The target is a putative gamma-glutamylcyclotransferase from a Verrucomicrobiae bacterium, possibly one domain of it: MTLFAYGTLLVPEIWRAVTGHECPSESASLPGYAIYRVRNADFPGIIPGDSDDFVPGRIFSELNAEVLARLDAYEDKFYDRIKVTLLSTTGDPLQSQAYVVSTDYTSALTSEPWTLEWFQREAMSDYMARHGFR
The binder is a 91-residue helical minibinder, and this is the sequence it starts from: SENLAEELREKYGEEGEEILLSAVAVALALAREKGPKAYERFLEKIKRAIEQAKKEGLKDYAEILERIYELLKKFGSNASKIEKFVREALQ

Folding the sequences together gives this model.
């Protein structure tokens, strides 16, 4: 089982707090999607974008059913976990999964981009405190 | 003597390297499968993303994208040059 992560789960402390595990990961790209900030939240959402759009992130491997269940609970109903085709660092297609904003919640997306730099600088301390992550 | 992937990782952390490798992977796929016009549209998308990042005050992100734009423009839609870069970056 593999998962493409692009947001707060890229922070190792958050990944560990949510999953209770360390999983191997590699850089990957999700073409055709765009990443945005969520209104009144510190986490991002992705939705389909232009064919030139892409989302940088990492493919995590060796996920078991317990890890996936914890991730599903963390992401909750705001996202759907769907099958996606990634590009490896060599440009080859990889089949995986990603959390994409559910159609019920797309109105919660802003037009502002989300980046890990912004999250770490502006939001991460409060985010970690609210979730009780350490 | 470092390559751009190492330089961006050292200056901006793993995010810098990941953005670079992600953009290069897309560029390589376009060069292999879609041709020069699709590649050029991708470059234009990156250029617009630079402008938006500057407008939003995302200085590091804008700098990362500028370095990526310059690299990909230099390669053009030449898949062999892009493949060589990827191999060297991955060692």
């Amino acid at each position: 089982m593999t998962l493409f992560a692009y947001g707060t789960l890229l922070v190792p402390e958050i990944w560990r707090a949510v999953t209770g595990h360390e999983c191997p990961s590699e850089s990957a790209s999700l073409p055709g999607y765009a990443i945005y900030r969520v209104r009144n939240a510190d986490f991002p959402g992705i939705i389909p974008g232009d064919s030139d759009d892409f989302v940088p992130g990492r493919i995590f491997s060796e996920l078991n059913a317990e890890v996936l269940a914890r991730l599903d609970a963390y992401e909750d109903k705001f996202y759907d976990r769907i099958k996606v085709t990634l590009l490896s660092t060599t440009g080859d297609p990889l089949q995986s999964q990603a959390y994409v904003v559910s159609t019920d919640y797309t109105s919660a997306l802003t037009s502002e981009p989300w980046t890990l730099e912004w999250f770490q600088r502006e939001a991460m301390s409060d985010y970690m405190a609210r979730h009780g992550f350490r | 003597s470092e390559n751009l992937a190492e330089e961006l990782r050292e200056k901006y952390g793993e995010e810098g390297e990941e953005i670079l490798l992600s953009a290069v992977a897309v560029a390589l796929a376009l060069a292999r499968e879609k041709g020069p016009k699709a590649y050029e549209r991708f470059l234009e998308k990156i250029k617009r993303a630079i402008e938006q990042a500057k407008k939003e005050g995302l200085k590091d992100y804008a700098e990362i994208l500028e370095r990526i734009y310059e690299l990909l423009k230099k390669f053009g839609s030449n898949a062999s040059k892009i493949e060589k870069f990827v191999r060297e970056a991955l060692q």

Nothing here has been tested at the bench: the structures are models, and every effect on binding is a prediction.

The site on the target has several different characters. One part is fairly nonpolar, built from F54, P56 and L87 on neighbouring strands. Beside it is an acidic loop with D50, D52 and D53, and D92 adds another negative charge elsewhere. A further stretch runs from S111 through P113 and T115 to L116, E117 and W118, where E112 and E117 are acidic and P113 is a nonpolar patch.

The binder covers most of this with helix 2. Its V26 and A23 sit against target F54, its A25 and L21 touch T89, its E18 pairs with R58, and its R32 pairs with D92. Helix 3 brings F42 and K45 to the acidic loop and E56 to P113. Helix 4 brings D60 and Y61 to the T115–E117 stretch. Each replacement below goes onto the working design, and it is kept only if the prediction improves.

### Design 1: A25R

Grafting A25R onto the working design is predicted to loosen its grip on the target. A25 is a small side chain in the middle of helix 2, resting on target T89. The model can't place R25 with any confidence, so its new contacts are unknown. A likely reason is size: a long arginine has to fit where a single methyl group sat. A25 stays.

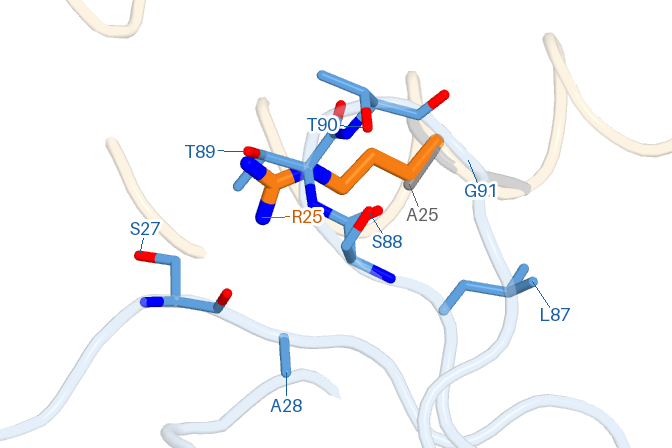
Close-up of A25R laid onto the earlier design's pose, with the old side chain in gray, the new one in orange and target residues S27, A28, L87, S88, T89, T90 and G91 in blue. These views use one predicted model apiece and draw its polar contacts as dashes; only those that persist from model to model count as bonds in the text.

### Design 2: E56D

The binder bearing E56D is predicted to engage the target less tightly than the working design does. E56, near the end of helix 3, touches target P113 but also sits close to E112, which has the same charge. Aspartate keeps that negative charge on a shorter side chain, so it probably offers less reach towards P113 with no relief from E112. The position of D56 is itself uncertain in the model. E56 stays.

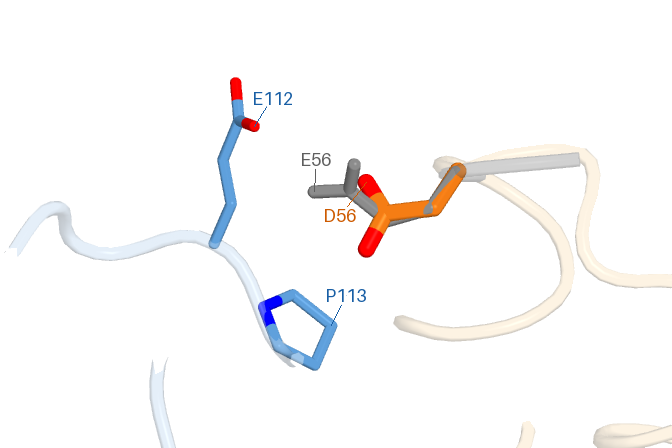
Close-up of E56D laid onto the earlier design's pose, with target residues E112 and P113.

### Design 3: F42I

Predicted binding stays about level given F42I. On helix 3, F42 lies against target D52 and F54. I42 keeps the contact with F54 and loses the one with D52. Isoleucine is still a sizeable nonpolar side chain, which may be enough for F54. With no gain predicted, F42 stays.

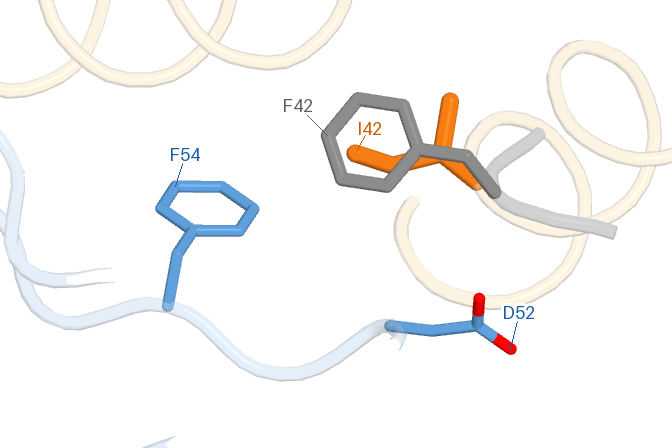
Close-up of F42I, with target residues D52 and F54.

### Design 4: L21Y

The L21Y variant, modelled in complex with the target, is seemingly about the same as a binder. L21 touches target T89 from helix 2, and Y21 does too. The larger ring brings no new target residue into contact, and the neighbouring A25 loses its own touch on T89. That looks like one contact traded for another on the same residue. L21 stays.

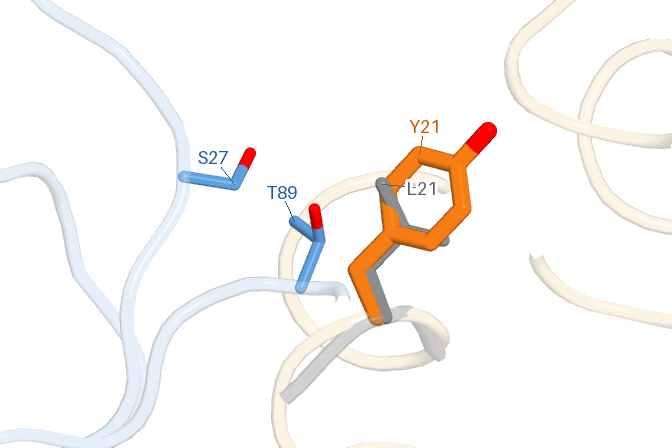
Close-up of L21Y, with target residues S27 and T89.

### Design 5: K45R

Under K45R, interaction with the target is predicted to be more or less unaffected. K45 on helix 3 forms salt bridges with target D50 and D53 and rests on D52 and D53. R45 keeps both salt bridges and the contact with D52. Either side chain brings the positive charge this acidic loop suits, which probably explains the similar result. The binder's E15 also picks up a contact with target E117. K45 stays.

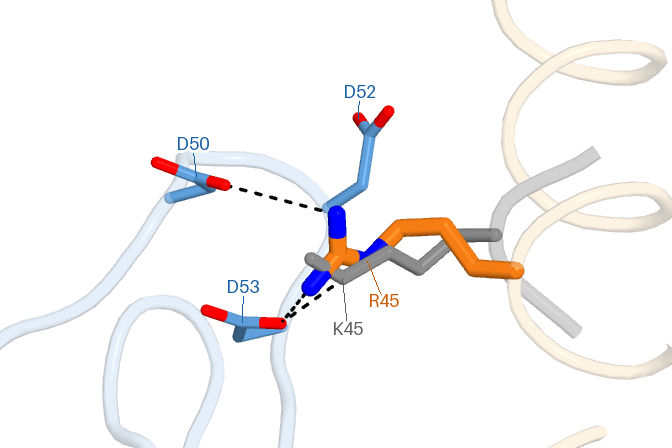
Close-up of K45R, with target residues D50, D52 and D53.

### Design 6: E56F

This binder carrying E56F is predicted to outperform the working design by a wide margin. The replacement takes away the negative charge near target E112 and puts an aromatic ring there instead. F56 now lies against S111, E112 and P113, where E56 touched only P113. The binder's L58 gains a contact with P113 as well. A broad nonpolar side chain probably suits the proline better than a charged one does. F56 joins the working design.

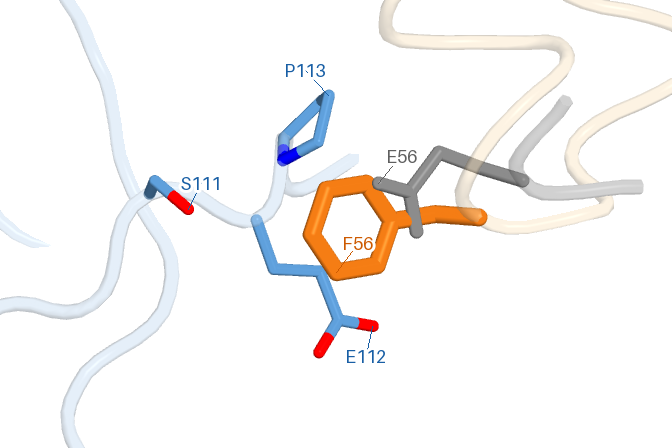
Close-up of E56F, with target residues S111, E112 and P113.

### Design 7: Y61N

Grafting Y61N onto the working design is predicted to loosen its grip on the target. Y61, on helix 4, rests on target T115, and N61 still reaches that residue. The losses show up next door: F56 no longer touches S111, and L58 no longer touches W118. E15 also ends up close to E117, which has the same charge. Asparagine is smaller and lacks the ring, so it may fill this corner less well. Y61 stays.

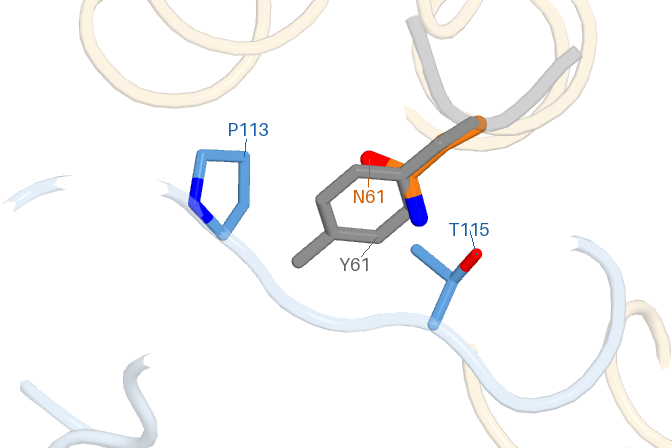
Close-up of Y61N, with target residues P113 and T115.

### Design 8: A25M

The binder bearing A25M is predicted to engage the target far less tightly than the working design does. M25 touches more of the target than A25 did, reaching S29, L87 and S88 as well as T89. But the binder's V26 loses L87 and its V86 loses T90. The likely problem is again size: methionine, uncharged but long, may crowd its neighbours. The extra contacts don't make up for it in the prediction. A25 stays.

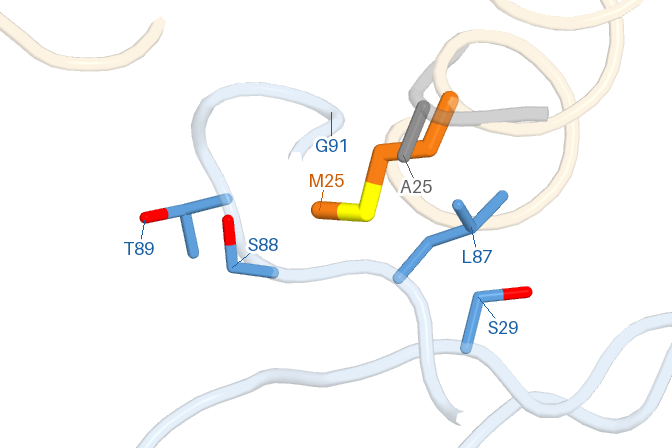
Close-up of A25M, with target residues S29, L87, S88, T89 and G91.

### Design 9: D60N

Predicted binding rises given D60N. D60 sits on helix 4 close to target E117, so two negative charges face each other. N60 is almost the same size but neutral, and it makes only slight contact with E117. Since so little is gained in contact, the benefit probably comes from removing the repulsion. N60 joins F56 in the working design.

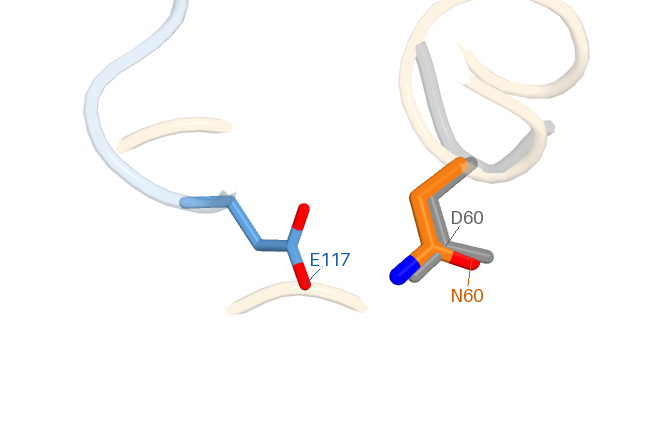
Close-up of D60N, with target residue E117.

### Design 10: S22A

The S22A variant, modelled in complex with the target, is seemingly no different, or nearly so, as a binder. S22 on helix 2 hydrogen-bonds to target S29 and sits against F54 and P56. A22 has no hydroxyl, but its backbone hydrogen-bonds to S29, and it still touches F54 and P56. Elsewhere, N60 gains a hydrogen bond to E117 and Y61 gains a contact with P113. A small side chain with or without the hydroxyl seems acceptable here. S22 stays.

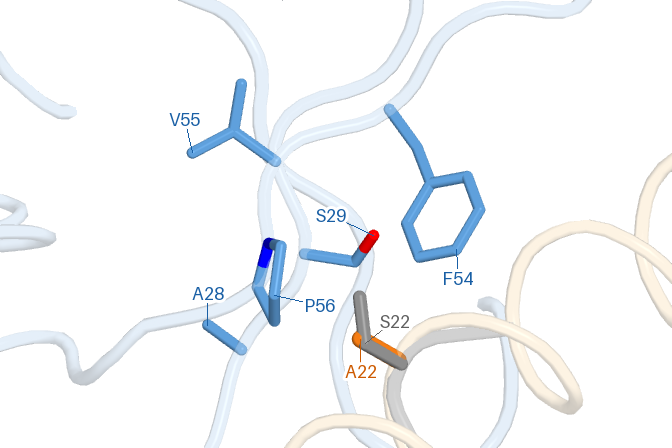
Close-up of S22A, with target residues A28, S29, F54, V55 and P56.

### Design 11: F56Q

Under F56Q, interaction with the target is predicted to be strongly disfavoured. Q56 still touches target E112 and P113 but loses S111, and L58 loses its contact with P113. Glutamine is neutral, so being uncharged is evidently not enough to match phenylalanine in the model. The nonpolar bulk of the ring is the likelier asset. F56 stays.

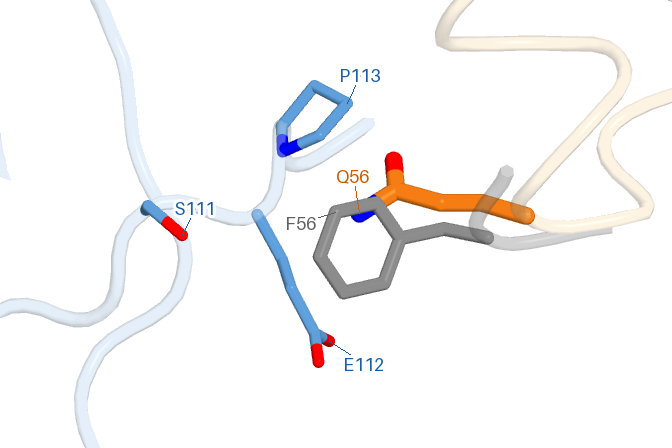
Close-up of F56Q, with target residues S111, E112 and P113.

### Design 12: R32S

This binder carrying R32S is predicted to underperform the working design by a wide margin. R32, on helix 2, does two jobs: its side chain hydrogen-bonds to the backbone of target T90 and forms a salt bridge with D92. Serine is short and uncharged, so it can't form that salt bridge. The model doesn't place S32 with confidence, which leaves its actual contacts open. R32 stays.

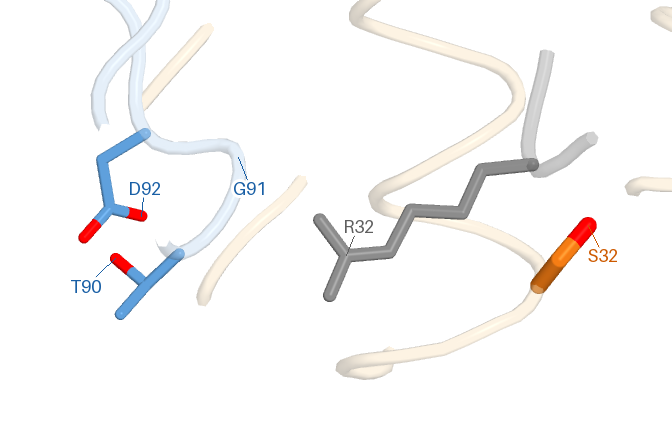
Close-up of R32S, with target residues T90, G91 and D92.

### Design 13: E18L

Grafting E18L onto the working design is predicted to improve its grip on the target. E18 forms a salt bridge with target R58 and a hydrogen bond to S27, and both go. In exchange, L18 rests on S27, P56 and G57. Nearby, S22 gains a backbone hydrogen bond to S29, and Y61 touches P113. A nonpolar side chain beside P56 may be worth more here than the charge pair, though the contacts alone don't prove it. L18 joins F56 and N60 in the working design.

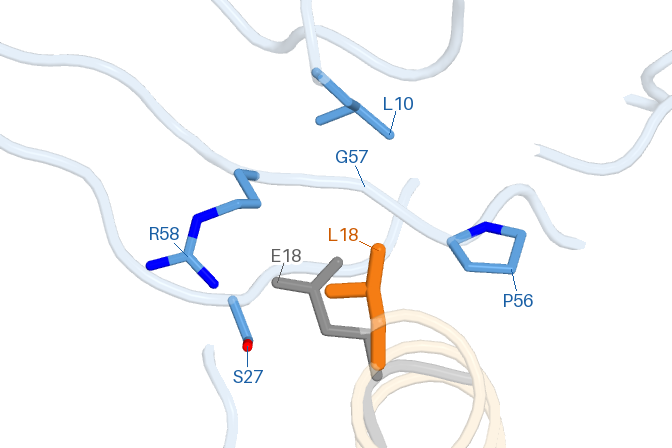
Close-up of E18L, with target residues L10, S27, P56, G57 and R58.

### Design 14: A29Y

The binder bearing A29Y is predicted to engage the target about as tightly as the working design does. A29 on helix 2 touches target L87, and so does Y29, with no other change in contacts. The position seems to tolerate a large aromatic side chain without profiting from it. A29 stays.

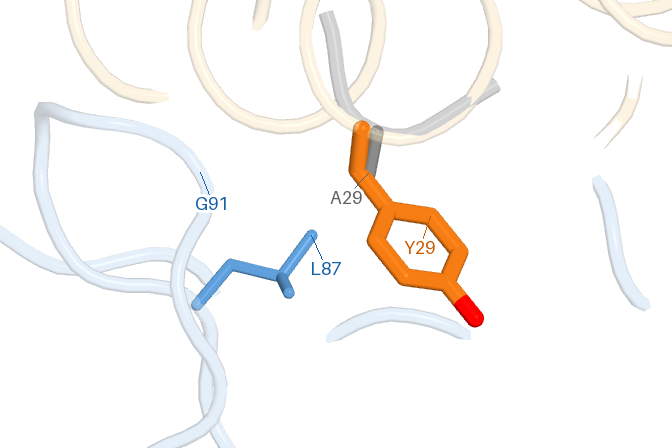
Close-up of A29Y, with target residues L87 and G91.

### Design 15: E15L

Predicted binding drops given E15L. E15, early in helix 2, hydrogen-bonds through its side chain to the backbone of target L116 and E117, and it also rests on T115 and L116. L15 still touches L116 and E117 but can't make those hydrogen bonds, which is the likeliest cost. F56 also loses S111, and L58 loses P113. E15 stays.

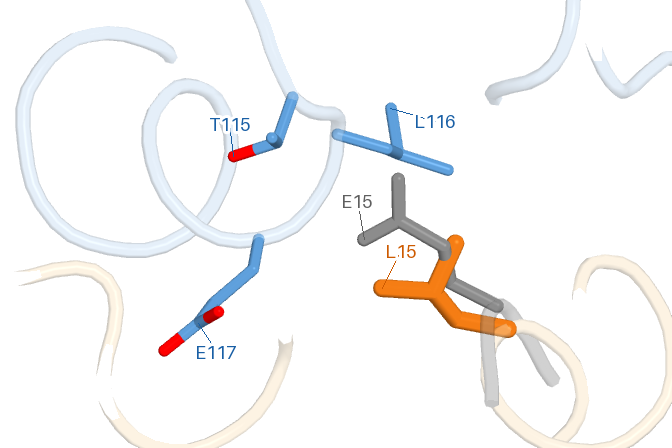
Close-up of E15L, with target residues T115, L116 and E117.

### Design 16: V26F

The V26F variant, modelled in complex with the target, is seemingly about equal as a binder. V26 on helix 2 lies against target F54 and L87. F26 keeps both and adds P31 and D52. Against that, L28 loses T90 and F56 loses S111. The gains and losses may roughly cancel. V26 stays.

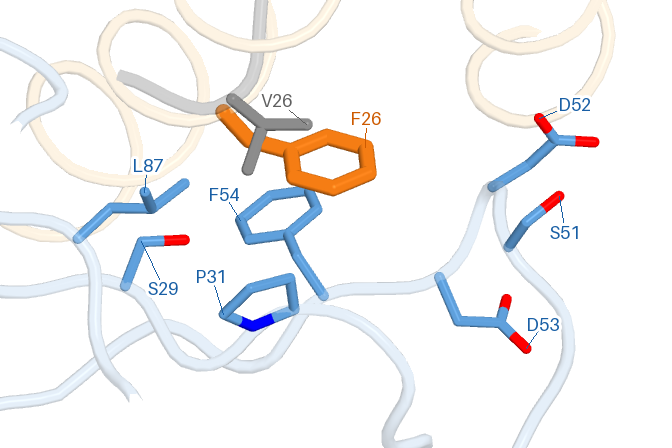
Close-up of V26F, with target residues S29, P31, S51, D52, D53, F54 and L87.

### Design 17: Q52R

Under Q52R, interaction with the target is predicted to be largely unaffected. Q52 on helix 3 has only marginal contact with target S111 and P113. R52 gains a side-chain hydrogen bond to the backbone of S111, while the binder's R41 loses its salt bridge with D52. One polar contact may simply offset the other. Q52 stays.

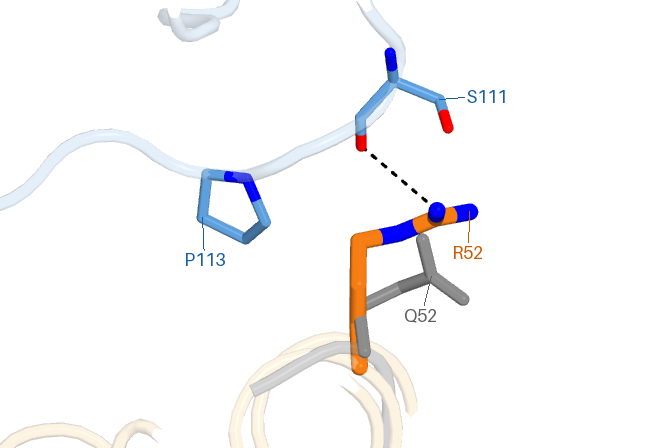
Close-up of Q52R, with target residues S111 and P113.

### Where the working design ends up

The best design carries E18L, E56F and D60N, and is predicted to bind far better than the starting one: SENLAEELREKYGEEGELILLSAVAVALALAREKGPKAYERFLEKIKRAIEQAKKFGLKNYAEILERIYELLKKFGSNASKIEKFVREALQ

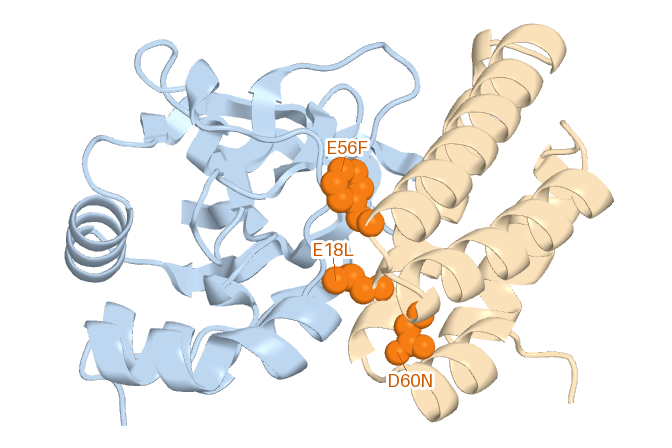
The whole final complex, with the target in pale blue, the binder in pale orange and the side chains that differ from the start as orange spheres.

### What this target wants from a binder

The predictions favor a binder that matches each part of the site separately. Against P113 and its neighbours, position 56 wants a large aromatic side chain: phenylalanine is well ahead of both glutamate and glutamine, and aspartate falls below glutamate. Tyrosine at 61 is preferred to asparagine nearby. Close to P56 and G57, leucine at 18 is preferred to glutamate, even at the cost of a salt bridge with R58.

Polar side chains earn their place where they have a definite partner. R32 answers D92 and the backbone of T90, and E15 holds the backbone of L116 and E117. Losing either is predicted to hurt, R32 the more. A positive charge at 45 suits the acidic loop, as lysine or arginine.

Two things look worth avoiding. One is bulk at position 25, where both arginine and methionine do worse than alanine. The other is a negative charge facing E117 from position 60, where neutral asparagine is preferred.

Positions 21, 22, 26, 29, 42 and 52 look forgiving, but only one replacement was modelled at each. Several of those added contacts without any predicted gain, so counting contacts is a poor guide here.